The target is an Hpt domain-containing protein from Hyphomicrobiales.

Target sequence: MAAFNIACEAPDSGPTPRPSGDRPIDLVHLAKQTGGDKNLEAEVLTIFAKQIRKAVHELPGLSGNAQVRLAHTIAGSAKGVGAFEVARTAEAIENKPGQARLLTAFTKAVVSVDSFIIGLNR

Starting nanobody, numbered sequentially like the target: QVQLQESGGGLVQAGGSLRLSCVASGRIPSGAYMVWFRQAPGKERKFVAAINSWGSSYAESVKGRFTISRDNAKNTVHLQMNSLKPEDTAVYYCHSFDLETGAKYWGKGTQVTVSS

Predicted complex (target, then binder):
């Protein structure tokens, strides 16, 4: 019985930033792609968020070829902004369309990125 | 190598409208971004609007007045500018970049002058 000794669990933390490798988006990679223009970065991420939200909605209803094409496009866009988990899960769908488990994994990756983008825009 | 060419600039009274066009000489993937920037004399180049196949976005100073649109079949992007103000005076540049490949292209710009 000892696993939940919660008196010691409280993070002492103030908001210690996590290392950049833990973020859903590699912001150093994004800065390289946009030439460091912060306004362009913000607008690219705004459009990317619209893209991945729409993809979560649309992918389950697409036929095999259409699902593969959309997944391919999302993977490329996600790699470009540095959203590598979104890219990996989209590639999985591209390789095996019509698999509900792969769509669920993709949705989880998208939610993580979407939450991160919302936090940046505050 | 793709070349971008802007057109549609000119002199217009405050409150007026202009429509800019940017034509690409070669294929731009539909997922690539097409972007308008502007640069007033002595100022840094500033973002105006961006579009790809998934959506569009605008600088706060132009929301509700400017509309970006894209015709992928013609490799053309447009910027409809309504309710123009003297502070919109600038050289407007078309820019394209593709996050997947890293390809980036700039046009030479078109002058927009808004008189009060």
């Amino acid at each position: 019985m000892a696993a939940f000794n919660i008196a010691c669990e409280a993070p002492d933390s103030g908001p210690t930033p996590r290392p950049s490798g833990d973020r859903p988006i590699d912001l150093v990679h994004l800065a390289k792609q946009t030439g460091g223009d912060k306004n362009l970065e913000a607008e690219v991420l705004t459009i990317f968020a619209k893209q991945i939200r729409k993809a979560v909605h649309e992918l389950p209803g697409l036929s095999g070829n259409a699902q593969v094409r959309l997944a391919h496009t999302i993977a490329g866009s996600a790699k470009g902004v540095g959203a590598f988990e979104v890219a990996r899960t989209a590639e999985a769908i591209e390789n095996k369309p019509g698999q509900a488990r792969l769509l669920t994994a993709f949705t989880k990756a998208v939610v993580s990125v979407d939450s991160f983008i919302i936090g940046l825009n505050r | 190598q793709v070349q971008l060419q802007e057109s549609g600039g000119g002199l217009v009274q405050a409150g007026g409208s202009l429509r800019l066009s940017c034509v690409a000489s070669g294929r731009i993937p539909s997922g690539a971004y097409m972007v308008w920037f502007r640069q007033a004399p002595g100022k840094e180049r500033k973002f105006v609007a961006a579009i790809n196949s998934w959506g569009s976005s605008y600088a706060e100073s132009v929301k509700g007045r400017f509309t970006i649109s894209r015709d992928n079949a013609k490799n053309t992007v447009h910027l409809q500018m309504n309710s123009l103000k003297p502070e919109d005076t600038a050289v407007y540049y078309c820019h394209s970049f593709d996050l997947e490949t890293g390809a980036k292209y700039w046009g030479k710009g078109t002058q927009v002058t808004v008189s009060s």

All structures and binding changes here are computed predictions, not measurements.

Imagine a binder that differs from the starting design, our first reference, only by A103D. How would its affinity compare?

Prediction: It is comparable. Neither alanine nor aspartate at this CDR3 position keeps steady contact with the target, so the reference stays.

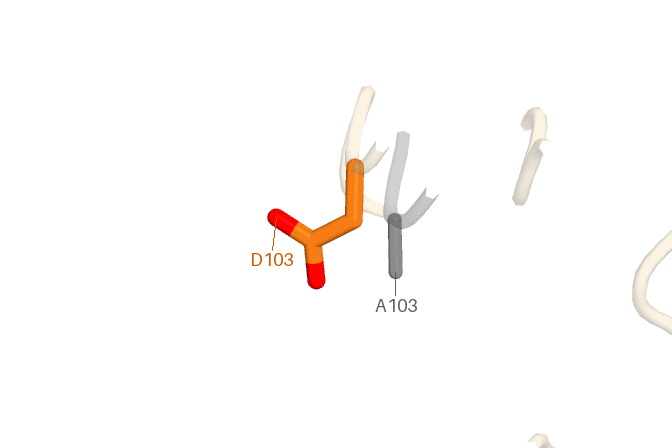
A103D, with no target residue near enough to draw; close-ups show old side chains in gray, new ones in orange and target residues in blue. The close-ups each come from a single predicted structure, whose polar contacts are dashed; only those that persist from model to model count as bonds in the text.

How is binding affected by W54K?

Prediction: Very negatively. The binder's Trp54, in CDR2, rests against the target's Gln51 and Lys54, while the variant has no reliable pose. Lysine gives up a broad aromatic surface and may be repelled by the target's lysine. The mutation is dropped.

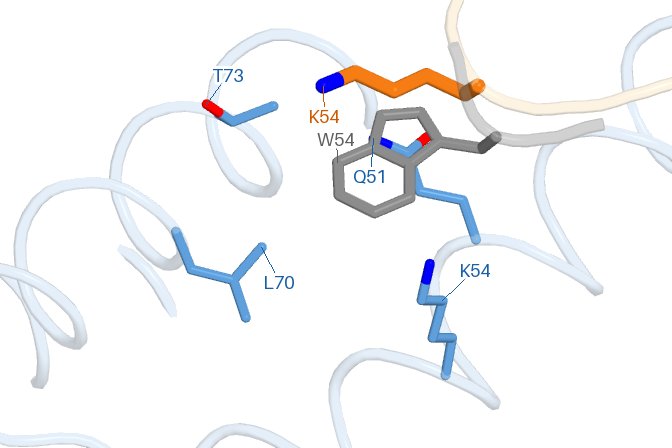
W54K beside target Gln51, Lys54, Leu70 and Thr73.

If S30D were made, would binding suffer?

Prediction: No, it holds steady. This CDR1 position has no lasting target contact before or after. The binder's Trp54 loses touch with target Lys54 at no apparent cost. The reference stays.

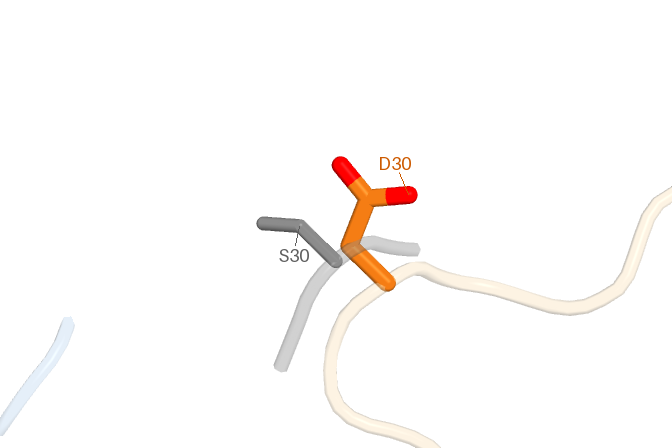
S30D, with no target residue near enough to draw.

Is the variant with S30D, G31T and F97L worse at binding than the reference?

Prediction: No, it is far better, and it becomes the reference. Both CDR1 positions remain without steady contact. In CDR3, Phe97 lay against target Leu40 and Val44, whereas Leu97 only grazes target Gln33, Thr34 and Leu40. The contacts do not explain the gain. S30D alone was neutral, which points to G31T, F97L or the combination.

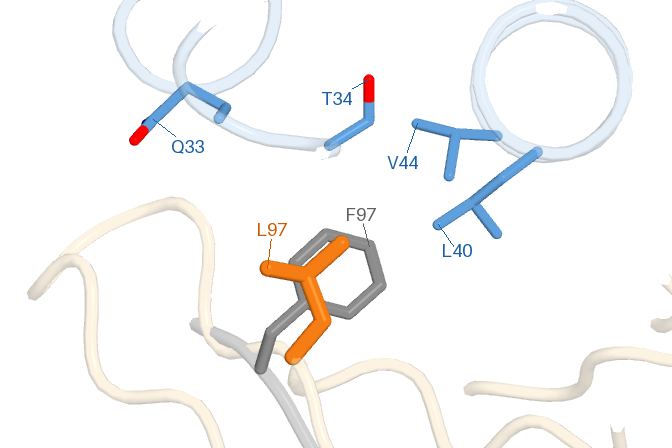
F97L with target Gln33, Thr34, Leu40 and Val44.

Should I prioritize K104L when choosing binders to make?

Prediction: No, binding falls sharply. The binder's Lys104, in CDR3, hydrogen-bonds to the backbone of target Lys32 and Gln33 and leans on Gln33. Leucine's side chain cannot donate such bonds, which may be why the variant cannot be placed confidently. The reference stays.

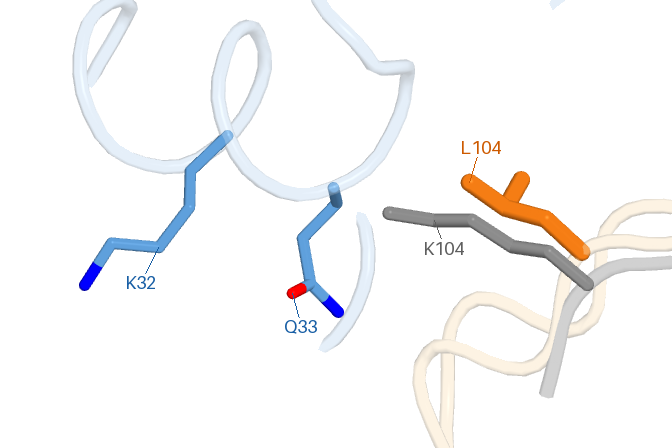
K104L with target Lys32 and Gln33.

Imagine the reference with Y33I, S57H and L99I. How would its affinity compare?

Prediction: It is far lower, with no dependable pose, so the set is dropped. The binder's Tyr33 (CDR1) covered target Val44 and Ile47. Its Ser57 (CDR2) hydrogen-bonded to target Glu43 and touched Ile47. Its Leu99 (CDR3) nestled against target Gln33, Gly80 and Val81, with a backbone hydrogen bond to Gln33. Each mutation reshapes a contacting side chain, so none can be singled out.

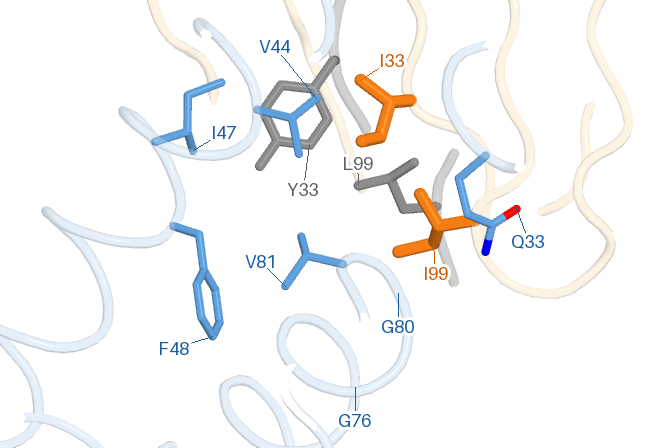
L99I and Y33I with target Gln33, Val44, Ile47, Phe48, Gly76, Gly80 and Val81.

How is binding affected by W54Y, L99Q and K104E together?

Prediction: Very negatively, and the pose is uncertain. The ring that met target Gln51, Lys54 and Leu70 shrinks, the leucine beside target Gly80 and Val81 turns polar, and the lysine bonded to the target's backbone reverses charge. Any of these could hurt. The reference stays.

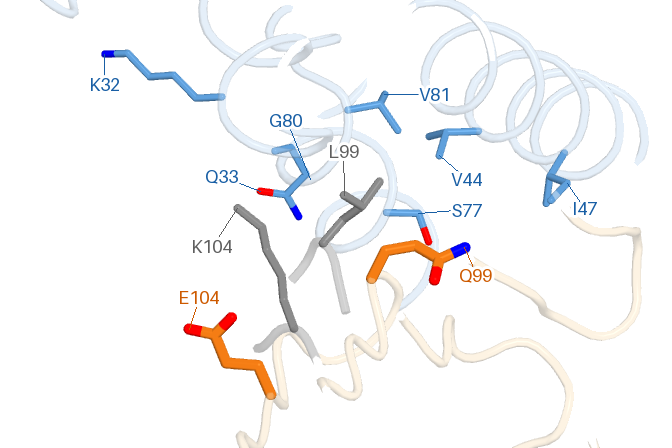
L99Q and K104E with target Lys32, Gln33, Val44, Ile47, Ser77, Gly80 and Val81.

If S56F, E100Q and K104T were made, would binding suffer?

Prediction: Yes, it would, so the set is dropped. The binder's Phe56 (CDR2) keeps the backbone hydrogen bond to target Lys50, and its Gln100 (CDR3) still meets target Gly76. Its Thr104, however, no longer reaches target Lys32 and Gln33, making this a plausible but unproven cause. Elsewhere, binder Phe47 leaves target Leu40, and binder Tyr33 gains a bond to the backbone of target Val44.

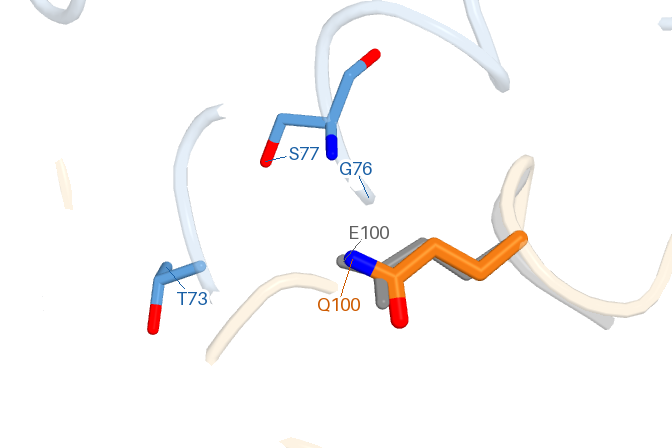
E100Q with target Thr73, Gly76 and Ser77.

Is the G55A variant worse at binding than the reference?

Prediction: No, it is equivalent. In CDR2, glycine only brushed target Ile47, while alanine settles against Ile47 and Lys50. The binder's Asn52 also gains contact with target Ile47 and a hydrogen bond to Gln51. Extra contacts need not mean a better design, and the reference stays.

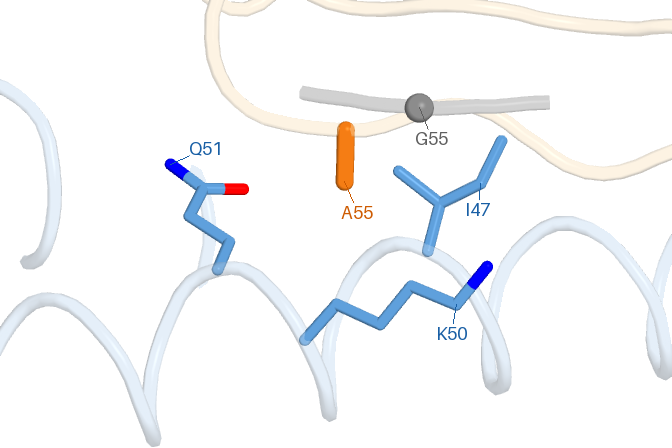
G55A with target Ile47, Lys50 and Gln51.

Should I prioritize S53A?

Prediction: Yes, binding rises, and this becomes the reference. Neither residue at this CDR2 position steadily touches the target, and neighboring Trp54 loses its contact with target Lys54. The contacts leave the gain unexplained, though an effect on loop shape is possible.

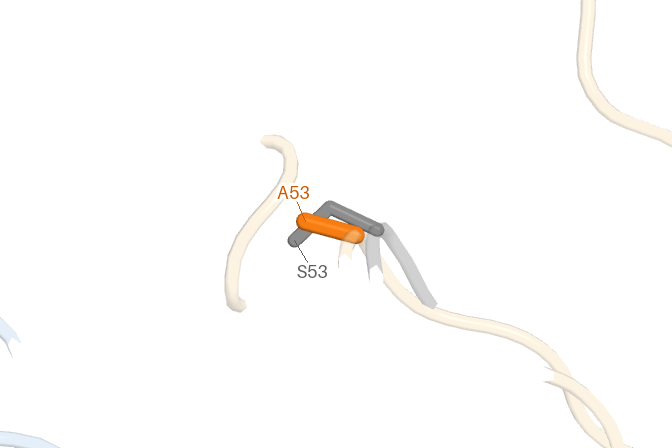
S53A, with no target residue near enough to draw.

Imagine adding A103D to this new reference. How would affinity compare?

Prediction: It is roughly unchanged, and the position still makes no steady contact. The binder's Lys104 loses its hydrogen bond to target Gln33, so that bond alone may not account for the lysine's value. The mutation is not kept.

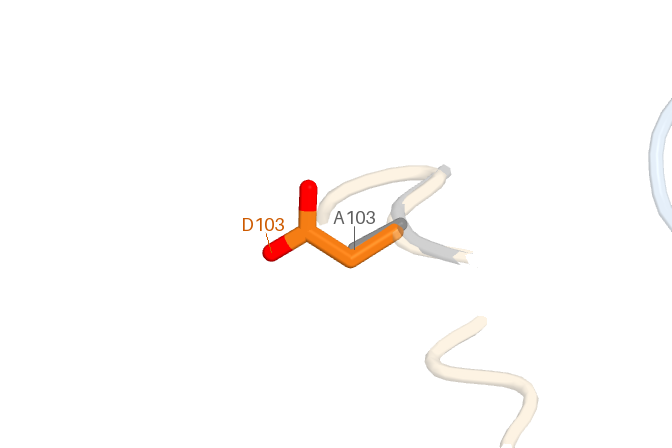
A103D, with no target residue near enough to draw.

How is binding affected by V35D, G55L and S57L together?

Prediction: Very negatively, with no trustworthy pose. V35D puts a charge in CDR1 where valine met the target's nonpolar Leu40. S57L removes the hydroxyl that bonded to target Glu43, and G55L adds bulk near target Ile47. This step cannot separate their effects, and the reference stays.

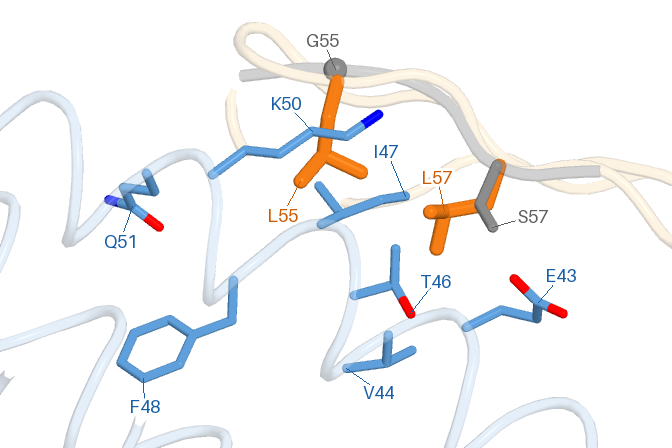
S57L and G55L, laid onto the earlier design's pose, with target Glu43, Val44, Thr46, Ile47, Phe48, Lys50 and Gln51.

If A50F, G55M and K104H were made, would binding suffer?

Prediction: Yes, badly, and the pose shifts. Two small CDR2 residues that skimmed target Ile47 grow large: Phe50 meets target Ile47 and Lys50, and Met55 meets target Lys50, Gln51 and Lys54. The binder's His104 sits by target Leu40 instead of bonding to Gln33. Binder Val35 and Phe47 leave target Leu40, and binder Tyr33 trades target Val44 for Gln51. The new contacts seem not to repay those lost, and the set is dropped.

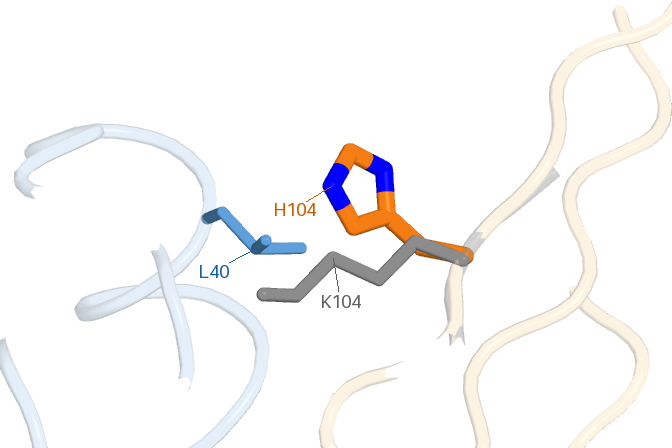
K104H with target Leu40, the old binder laid onto the new pose.

Is the L99N variant worse at binding than the reference?

Prediction: Yes, it is worse. The binder's Asn99 keeps the backbone bond to target Gln33 and the contact with Gly80, and adds a hydrogen bond to the backbone of target Ser77. It gives up leucine's snug fit against target Gln33 and Val81, suggesting that nonpolar packing is worth more here than another polar bond. Leucine stays.

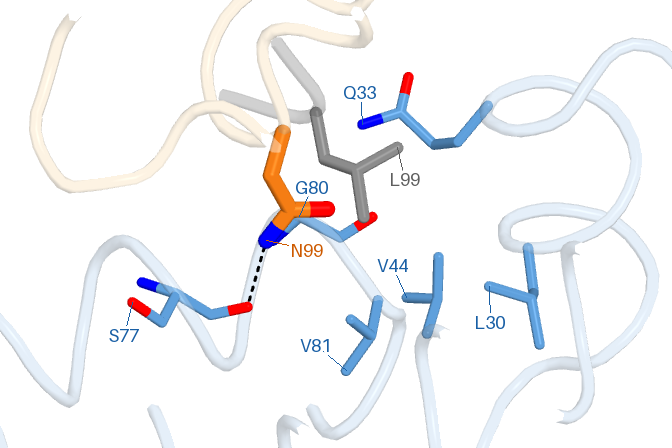
L99N with target Leu30, Gln33, Val44, Ser77, Gly80 and Val81.

Should I prioritize I51T?

Prediction: There is no particular reason to, as binding is unchanged. Both residues at this CDR2 position make only glancing contact with target Ile47. The reference stays.

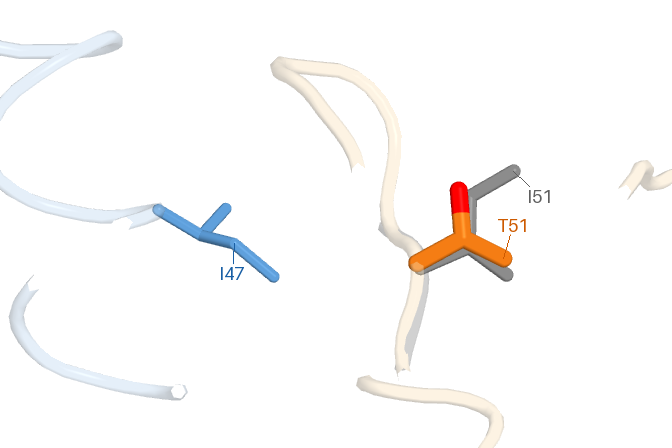
I51T with target Ile47.

Imagine a binder that differs from the reference only by W54I. How would its affinity compare?

Prediction: It is far lower. The binder's Trp54 spans target Gln51 and Thr73, while isoleucine reaches only Gln51. Since lysine also fared badly, the large, flat ring probably matters more than simply being nonpolar or uncharged. Tryptophan stays.

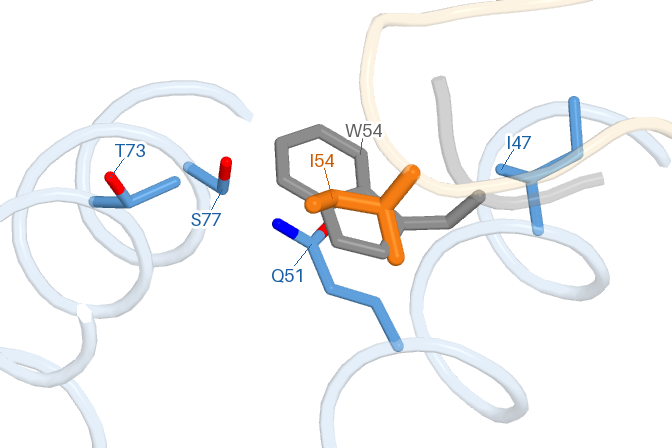
W54I with target Ile47, Gln51, Thr73 and Ser77.

How is binding affected by Y33F, V35T and G55R together?

Prediction: Very negatively, and no convincing pose emerges. The ring over target Val44 and Ile47 loses its hydroxyl, a polar group arrives beside target Leu40, and a long, charged side chain replaces the glycine near target Ile47. The blame cannot be divided, and the reference stays.

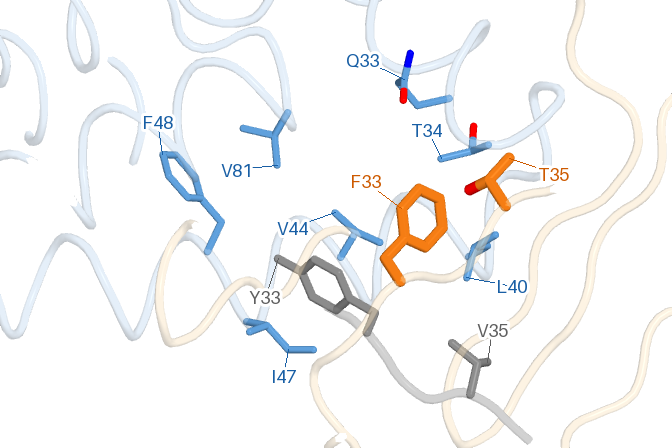
Y33F and V35T with target Gln33, Thr34, Leu40, Val44, Ile47, Phe48 and Val81.

If A32T were made, would binding suffer?

Prediction: No, it improves, and the mutation is kept. This CDR1 position has no steady target contact either way. However, binder Leu97 now sits firmly against target Leu40, and binder Lys104 leans on target Thr34 instead of Gln33 while keeping its hydrogen bond. The effect is probably indirect.

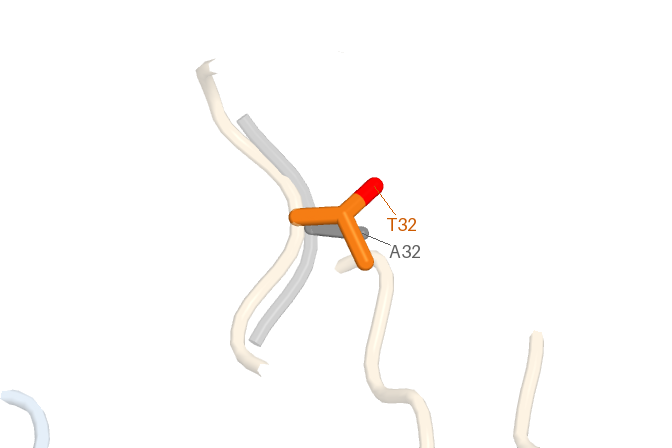
A32T, with no target residue near enough to draw.

This design is the overall best. It carries S30D, G31T, A32T, S53A and F97L, and is predicted to bind far better than the start, with a confidently modelled interface.

Final sequence: QVQLQESGGGLVQAGGSLRLSCVASGRIPDTTYMVWFRQAPGKERKFVAAINAWGSSYAESVKGRFTISRDNAKNTVHLQMNSLKPEDTAVYYCHSLDLETGAKYWGKGTQVTVSS

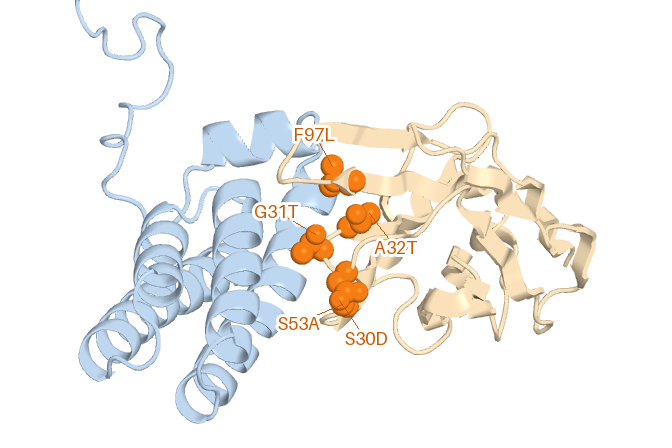
The final complex, with the target in pale blue, the binder in pale orange and side chains that differ from the start as orange spheres.

The predictions favor a binder that covers the target's helical patch of Leu40, Val44 and Ile47 with nonpolar and aromatic side chains, here Tyr33, Val35, Leu97 and framework Phe37 and Phe47. Single mutations give the firmest support to three binder residues: the broad Trp54 across target Gln51 and Thr73, the nonpolar Leu99 against target Gln33, Gly80 and Val81, and the long, positive Lys104 reaching the backbone of target Gln33. The binder's small, polar Ser57 bonds to target Glu43, its Ser56 backbone bonds to target Lys50, and its Glu100 meets target Gly76, though none is tested alone.

The predictions disfavor replacing Trp54 or Lys104, or making position 99 polar. Bulk at binder positions 50, 55 and 57 and polarity at 35 also look risky, but only on evidence from combined mutations. The computed gains come from steps that preserve the main contacting residues while adjusting their neighbors, so loop positions that scarcely touch the target are worth exploring.